# Side-chain replacements in a minibinder against a Moraxellaceae Knr4/Smi1-like protein

The target was a Knr4/Smi1-like domain-containing protein from Moraxellaceae, and the sequence used may cover just one domain of it.

Target sequence: MRIYDDNGQVSLDIIHEVESILGYNFPTSYINLIKDHDALSPVENIFDFKNIYKKEDERDLNFLSFKTDHLDGDILSNQSNVNDLENYGIKNLVVFGICANGDYICFDYRDNIEGTEPKIVLVYHDDFVDYEDGASSMVVNNVANNFDDFLNLLHE

Starting minibinder, 63 residues: SIYEKLTKEELKILMSKLHEIMYDYGQSERNGTPPVVPITEEEAKEIEELLQKLRRILRAKRD

Predicted structure:
């Protein structure tokens, strides 16, 4: 992977502390990548997907930081936004990246909260689904079956 | 508010552009490069608050 920029290394102790705070297990391939490249900005950072309108679409990937004071954004701060039910958040998604347009890129643990190979999903910041009980959430769009497959989608 | 008079499409365009400004602001601070659209730290906080408000207004138009 060609790297445009990063925020240096982050210890496994910090990564495992974040896992403990969130209550989920990150994919091993994600940990191995990001421990040497916190807040990774890849040169090849575009991924294609089929959107909720059944059309080809694309977004940019920017990895969030494990460091809580990072200006480009951090996992824990963005996680509170993704899980905030009063702001249409969704339980059991874990944000690891953000798009320039405000969409979130998440690990999807909804089917298996103890799993280590979650799907990768896009969360639309500006589109919503209503449920029968009167609750609403941001729309979730499947992107890839696991983190390694997601990395293979990346292009310029 | 005046934002409640905007259409869904107008709100989505506005929110998307505000998010692009906020993203560029963060990248400019990290890289030490001039942003395409310069804003102050105070303006960044105001835009973040506005985005939360706009999201709620947009949701209300789904009826």
């Amino acid at each position: 992977m060609r790297i445009y920029d990063d925020n240096g290394q982050v210890s496994l102790d910090i990564i495992h502390e974040v896992e403990s705070i969130l209550g989920y297990n990150f994919p091993t391939s994600y940990i191995n990548l990001i421990k040497d490249h916190d807040a990774l900005s890849p040169v090849e950072n575009i991924f294609d997907f089929k959107n909720i309108y059944k059309k080809e679409d694309e977004r940019d990937l920017n990895f969030l930081s494990f460091k809580t004071d990072h200006l480009d954004g951090d996992i824990l701060s963005n996680q509170s936004n993704v899980n905030d039910l009063e702001n249409y958040g969704i339980k059991n998604l874990v944000v690891f990246g953000i798009c320039a347009n405000g969409d979130y890129i998440c690990f999807d643990y909804r089917d298996n909260i103890e799993g280590t190979e979650p799907k990768i999903v896009l969360v639309y910041h500006d589109d919503f689904v209503d449920y029968e009980d009167g609750a609403s959430s941001m729309v979730v769009n499947n992107v890839a079956n696991n983190f390694d497959d997601f990395l293979n989608l990346l292009h310029e | 508010s005046i934002y409640e008079k905007l259409t869904k499409e107008e709100l989505k365009i506005l929110m998307s552009k505000l998010h692009e400004i906020m993203y560029d602001y963060g990248q400019s601070e990290r890289n030490g490069t001039p942003p395409v659209v310069p804003i102050t730290e105070e303006e960044a906080k105001e835009i973040e608050e506005l985005l939360q408000k706009l999201r709620r207004i947009l949701r209300a138009k789904r009826d």

The site on the target was rich in acidic residues, including D5, D6, D72, D126, D127 and D130. Among them lay polar side chains such as S41, H70, N87 and H125, and aromatic or nonpolar ones such as Y88, I98, F128 and M138.

All structures and binding effects here were computed, so they are plausible estimates rather than measurements. Each step was made on, and compared with, the best design so far, called the reference. The first reference was the starting design, which could not be placed reliably on the target.

## Step 1: N31R

N31R, in the binder's first helix, was predicted to stabilize the complex greatly and became the reference. The binder now had a defined pose, in which R31 lay against target D5 and D6, formed a salt bridge with D5, and hydrogen-bonded to S41 and the backbone of A39. Arginine is longer than asparagine and positively charged, which probably suited this acidic loop.

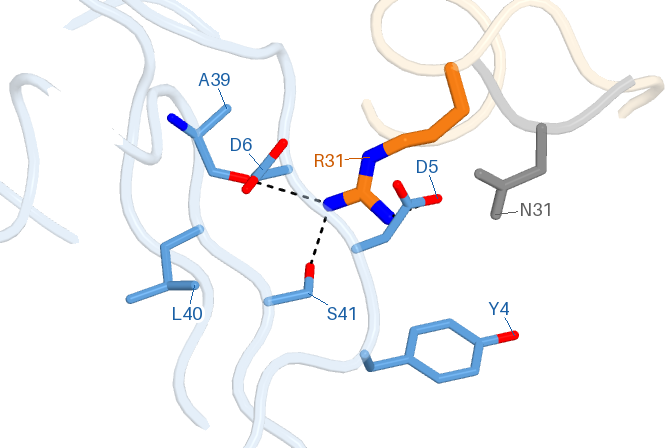
N31R, with the old side chain in gray, the new one in orange, and target residues including D5, D6, A39 and S41 in blue. In every panel, a dashed line is a polar contact in that particular model; the discussion ignores those that don't recur across predictions.

## Step 2: R56K

In the second helix, R56K was predicted to destabilize the complex and was dropped. Arginine had rested on target Y88, whereas lysine only grazed E86, N87 and Y88. Binder R31 and E48 also lost hydrogen bonds to the target. Since the charge was unchanged, the difference may lie in arginine's flat guanidinium group, which fits well against an aromatic ring.

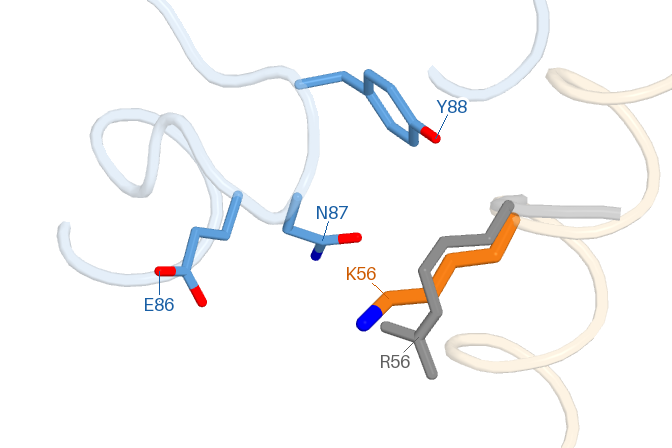
R56K beside target E86, N87 and Y88.

## Step 3: R59V

R59V was predicted to destabilize the complex severely, so arginine stayed. From the second helix, R59 had contacted target Y88 and F128, paired with D130 and hydrogen-bonded to S136. The valine variant had no dependable pose. A short, uncharged side chain presumably could neither span the aromatic surface nor serve the polar partners next to it.

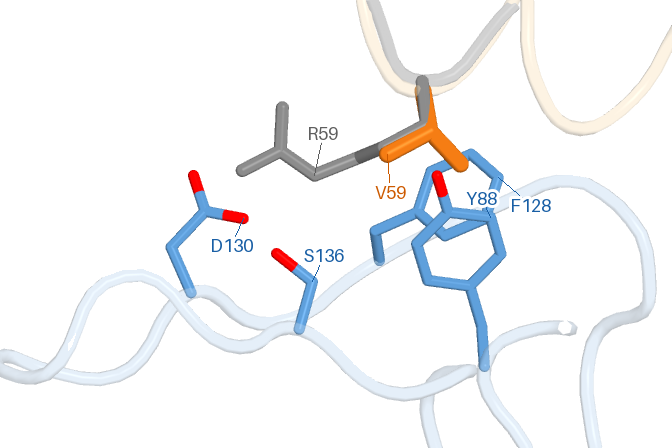
R59V laid onto the reference pose, with target Y88, F128, D130 and S136.

## Step 4: R30I

A large destabilization was predicted for R30I in the first helix, and it was discarded. R30 had made only marginal contact with target N7, A39, S65 and G73, yet with isoleucine the binder's placement became uncertain. Those contacts do not explain so large an effect, though losing a positive charge near an acidic surface may have contributed.

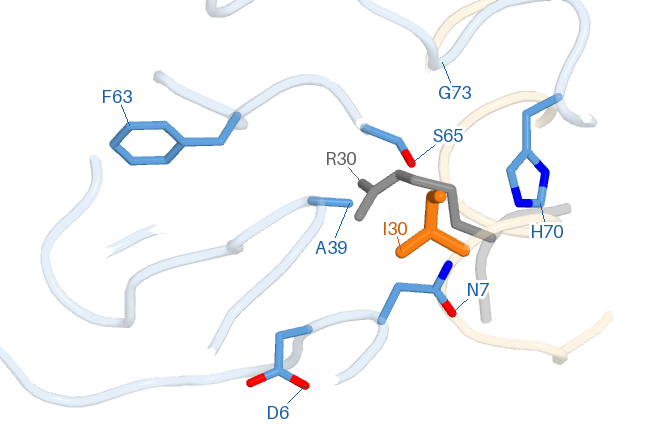
R30I superposed on the reference pose, near target N7, A39, S65 and G73.

## Step 5: R31M

The replacement R31M was predicted to destabilize the complex strongly and was not kept. Methionine merely brushed target D5, giving up arginine's salt bridge and its hydrogen bonds to A39 and S41. Elsewhere, binder Y23 left target I98, and binder Q27 and E48 lost hydrogen bonds. A long, flexible side chain was apparently insufficient without the charged tip.

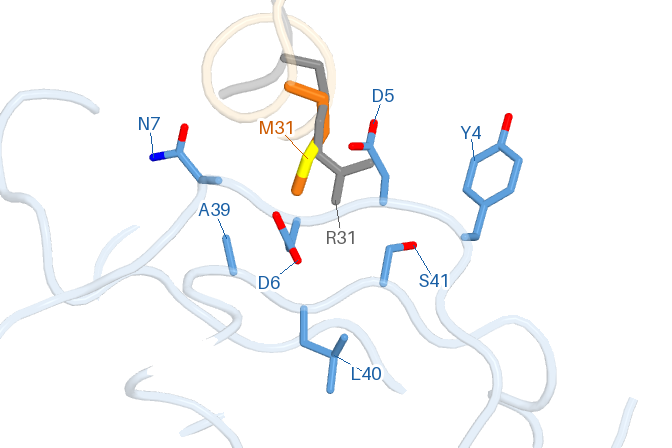
R31M with target D5, D6, A39 and S41.

## Step 6: R30K/E48R

Together, R30K/E48R were predicted to stabilize the complex, and both entered the reference. Where R30 had been loosely engaged, K30 settled against target D5, D6 and N7 and hydrogen-bonded to S41 and the A39 backbone. It seemed to take over from binder R31, which lost its salt bridge to D5, while binder Q27 lost its bond to S41.

In the second helix, E48 had hydrogen-bonded to target N81 but held a negative charge close to D72. R48 turned that likely repulsion into a salt bridge. Both changes made chemical sense, but neither was tested alone, so the gain belongs to the pair.

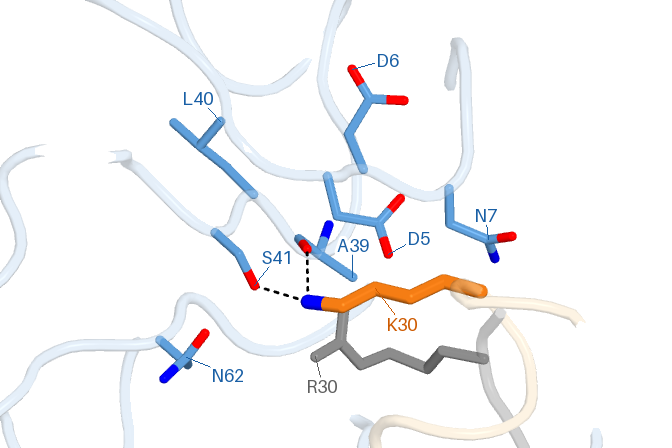
R30K among target D5, D6, N7, A39 and S41.

## Step 7: R56H/L58M

R56H/L58M, both in the second helix, were predicted to destabilize the complex greatly and were set aside. H56 stayed on target Y88 and added a hydrogen bond to it, while M58 kept leucine's contact with F128 but not with D126. Binder K12 and Q52 gained polar contacts, but binder M15 left target H125, and binder Y23 left target D60 and C99. The first helix may have been seated less well, though the cost cannot be assigned to either replacement.

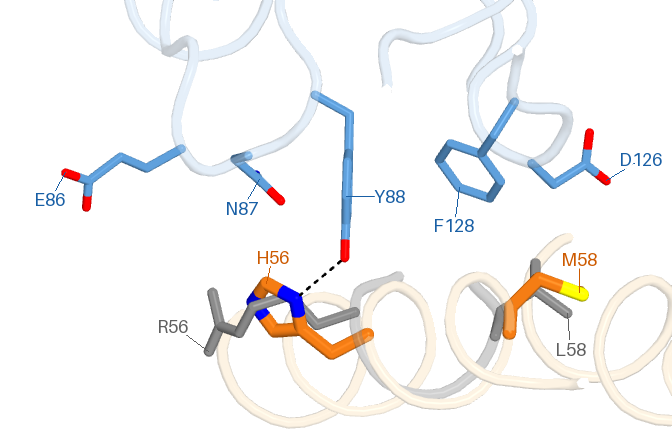
R56H/L58M with target Y88, D126 and F128.

## Step 8: H19W

The prediction for H19W, in the first helix, was a less stable complex, and histidine was retained. Both side chains lay against target N101, G102 and H125 and hydrogen-bonded to H125, and binder E29 even gained contact with target H70. The contacts leave the result unexplained; the larger indole may have been harder to accommodate.

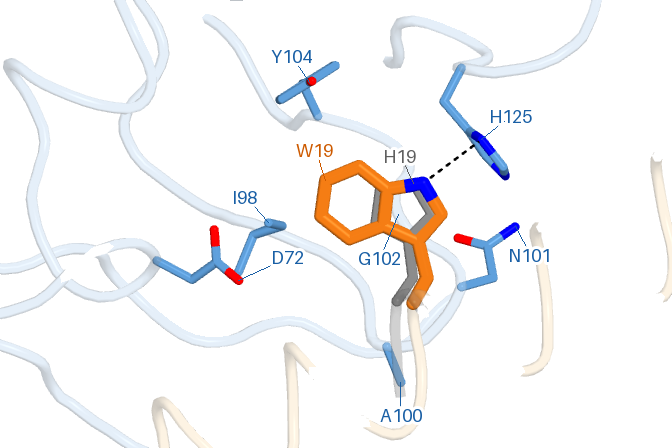
H19W next to target N101, G102 and H125.

## Step 9: R55T

R55T was predicted to destabilize the complex sharply and went no further. R55, in the second helix, had lain across target Y88, F128 and M138 while hydrogen-bonding to N87 and to the backbones of N87 and H125. With threonine, no reliable arrangement emerged. It was probably too short to link these parts of the target, and its branched side chain is also less suited to a helix.

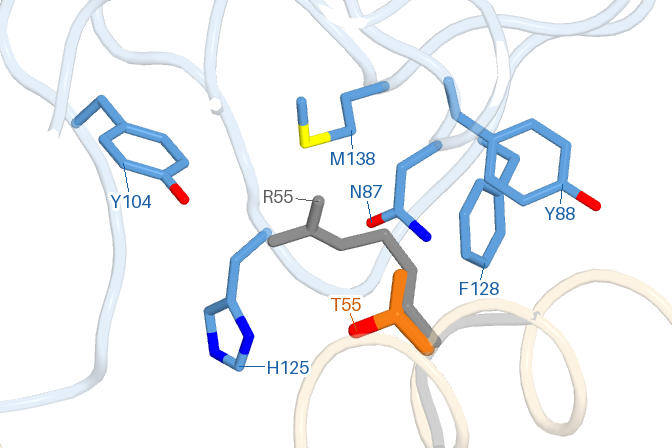
R55T overlaid on the reference pose, with target N87, Y88, H125, F128 and M138.

## Step 10: K30Y

K30Y was predicted to destabilize the complex, leaving the reference as it was. Tyrosine abandoned lysine's place at target D5, D6 and N7 for A39, S65, H70 and G73, and hydrogen-bonded to the backbones of G73 and D74. Binder R31 recovered its salt bridge with D5, but binder Y23 lost target D60 and C99. The ring's new contacts apparently did not repay the losses.

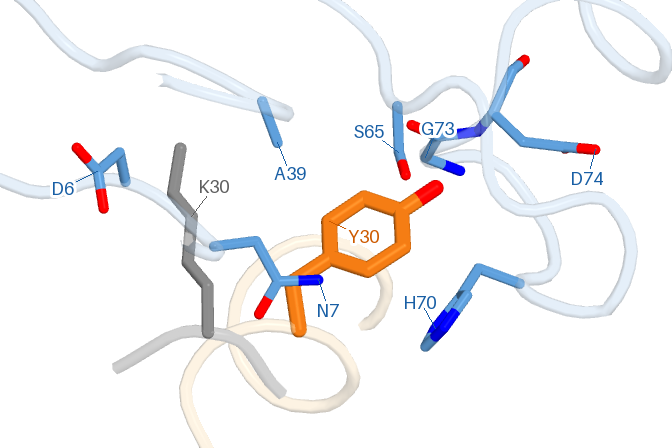
K30Y with target A39, S65, H70, G73 and D74.

## Step 11: K12R/Q27M

The first-helix pair K12R/Q27M lowered the predicted stability of the complex and was not carried forward. K12 had touched target D126 and formed a salt bridge with D127, whereas R12 directed both its salt bridge and a hydrogen bond to D126. M27, like glutamine, remained at the fringe, near target N62. Binder Y23 lost its bond to target D60, and binder K30 traded packing on D5 for A39. The effects of the two replacements could not be separated.

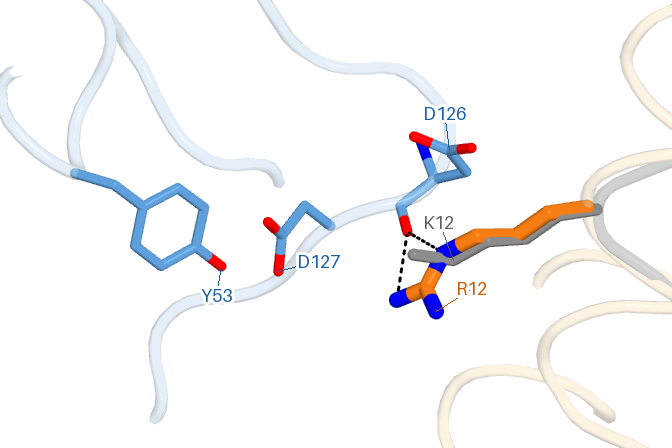
K12R beside target Y53, D126 and D127.

## Step 12: Q27L

Q27L was predicted to leave stability essentially unchanged, and glutamine remained in the reference. Both side chains only skimmed target S41 and N62, which may explain the tolerance. Binder R31 regained its salt bridge with target D5 without an evident net benefit.

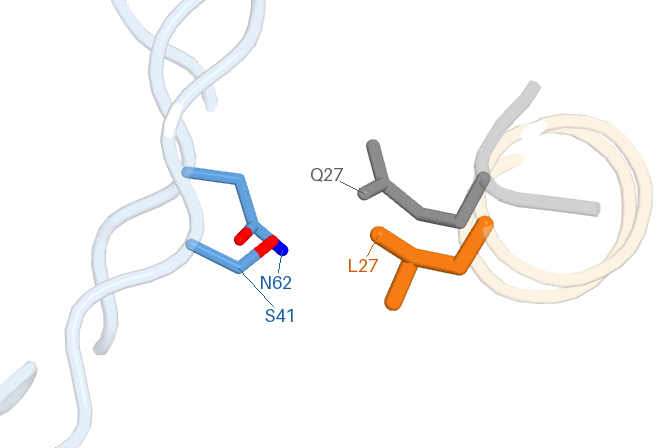
Q27L near target S41 and N62.

## Step 13: M22L

M22L, in the first helix, was predicted to stabilize the complex and was adopted. Methionine had scarcely reached target D72, while leucine sat against it. Binder Y25 and E29 came into contact with target H70, although binder R48 lost its packing against D72. Leucine is less flexible than methionine and favors helices, so it may have seated this stretch more snugly.

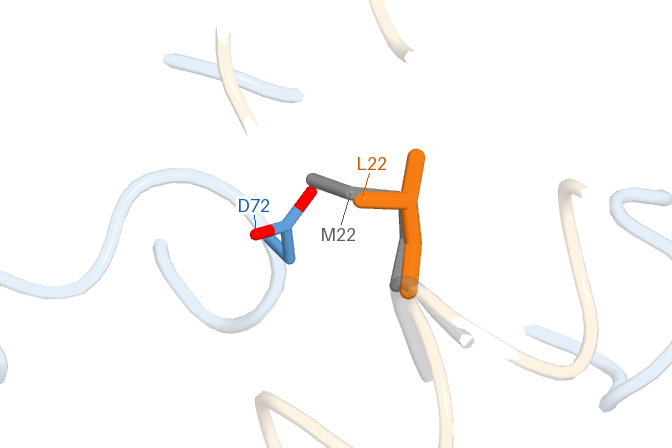
M22L beside target D72.

## Step 14: R56Y

R56Y was predicted neither to stabilize nor to destabilize the complex appreciably, so the reference stood. Tyrosine preserved the contact with target Y88 and added packing on E86 and a hydrogen bond to its backbone. Binder Q52 and R55 gained bonds to target N87, while binder H19 lost its bond to H125. Taken with R56K, this suggested that a broad, flat group mattered more here than positive charge.

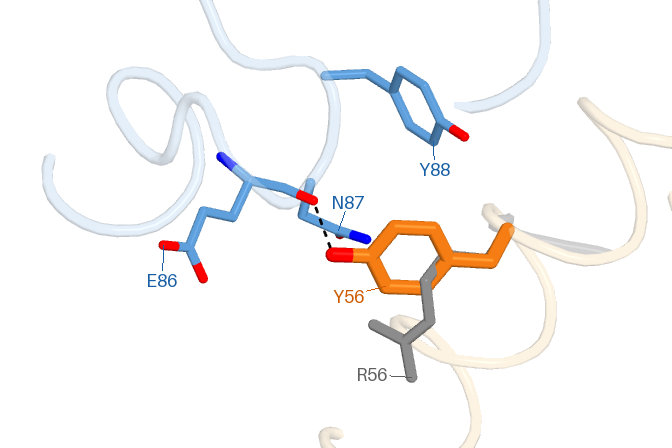
R56Y with target E86, N87 and Y88.

## Step 15: R31Y

For R31Y, the prediction was a strongly destabilized complex, and arginine was kept. R31 by now made little contact with target D5, whereas tyrosine lay against D5 and D6 and hydrogen-bonded to S41 and the A39 backbone. However, binder K30, Y23 and Y25 lost contact with target D5, C99 and H70, respectively. Together with the asparagine and methionine variants, this suggested that positive charge at position 31 mattered even without a direct salt bridge.

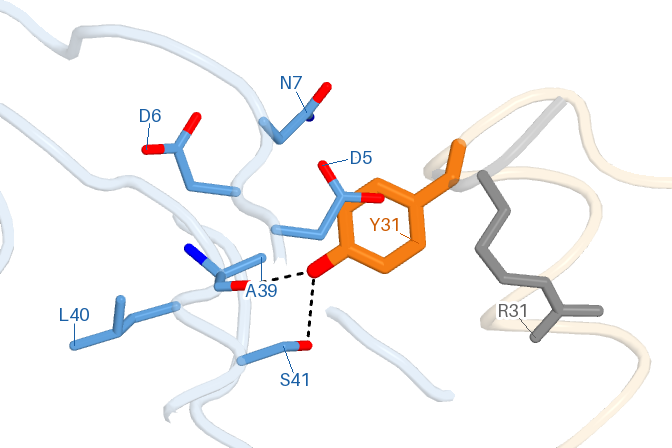
R31Y among target D5, D6, A39 and S41.

## Step 16: G26L/R56L

G26L/R56L were predicted to destabilize the complex heavily, and neither was retained. In the first helix, G26 had only approached target H70, while L26 pressed against L71 and G73. L56 still rested on target Y88. Nearby contacts were reshuffled: binder Y25 moved from target H70 to L71, binder R48 displaced L22 in packing on D72, and binder H19 lost its bond to H125. Added bulk at position 26, loss of the flat group at 56, or both could have been responsible.

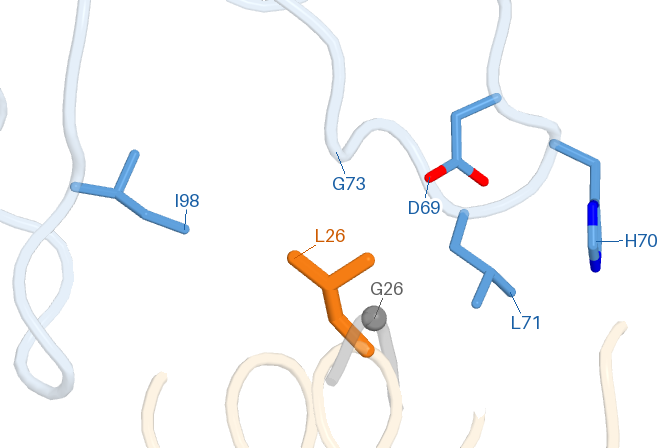
G26L near target H70, L71 and G73.

## Step 17: K30H

The replacement K30H was predicted to destabilize the complex and was dropped. Histidine contacted target N7 and H70 in place of D5 and D6, and lacked lysine's hydrogen bonds to A39 and S41. Binder R31 took up D5 and S41 instead. As with K30Y, this substitute arrangement apparently could not match having positive side chains at both positions.

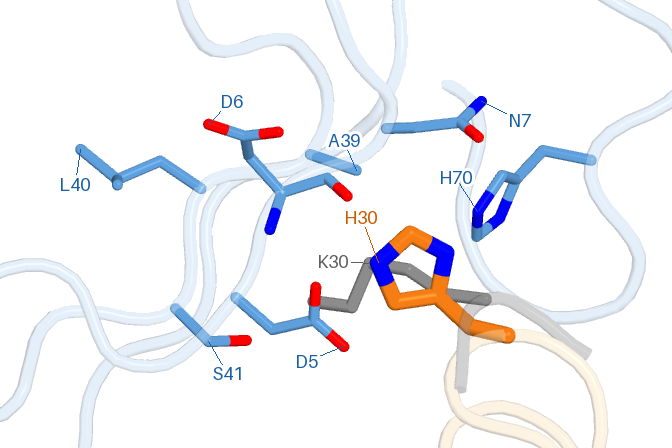
K30H with target D5, D6, N7, S41 and H70.

## Step 18: Q52P

Q52P, in the second helix, was predicted to stabilize the complex and became the reference. Glutamine had rested against target N87; with proline, the binder's backbone hydrogen-bonded to that residue, and so did binder R55. The hydrogen bond to target H125 passed from binder H19 to S16, and binder Y25 left target H70. Proline usually disrupts helices, but here a small backbone adjustment may have improved the approach to N87.

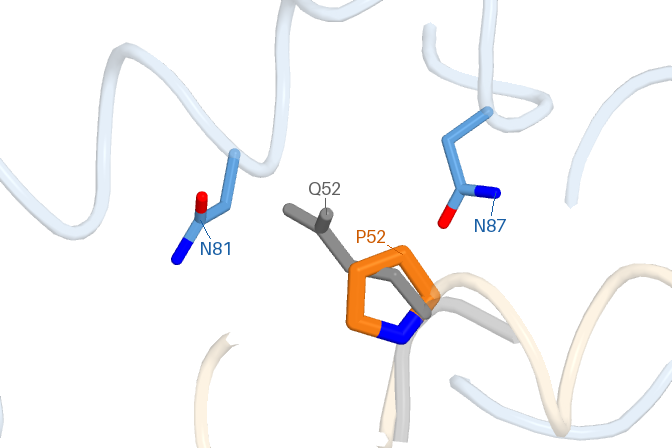
Q52P beside target N81 and N87.

## The best design

The highest-ranked variant carried M22L/R30K/N31R/E48R/Q52P. Its interface was modelled with confidence, and its complex was predicted to be far more stable than that of the starting design.

Final sequence: SIYEKLTKEELKILMSKLHEILYDYGQSEKRGTPPVVPITEEEAKEIRELLPKLRRILRAKRD

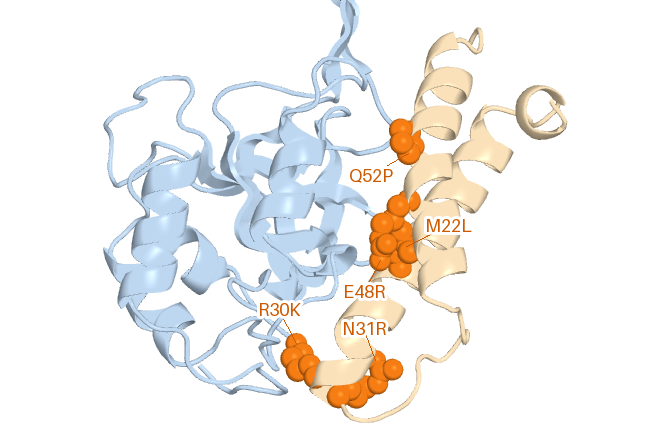
The whole final complex, with the target in pale blue, the binder in pale orange and the side chains that differ from the start as orange spheres.

## What this target wants from a binder

The predictions favored arginine at binder positions 55 and 59, where a long side chain could cover target Y88 and F128 and still reach polar partners such as N87 and D130. They also favored positive charge at both 30 and 31, facing the target's D5 and D6 loop. Lysine at 30 and arginine at 48, opposite target D72, were favored as a pair.

Elsewhere on the binder, the predictions preferred leucine to methionine at 22, histidine to tryptophan at 19, and proline to glutamine at 52, the last probably specific to this backbone. Position 56 accepted arginine or tyrosine against target Y88, and peripheral position 27 tolerated leucine. Binder K12, M15, Y23 and L58 also lined the modelled interface but were never varied alone.

The predictions argued against short, branched side chains at 55 and 59, uncharged ones at 30 and 31, and lysine at 56. New local contacts were no guarantee of predicted stability, especially when they came at the cost of a positive charge facing the acidic loop.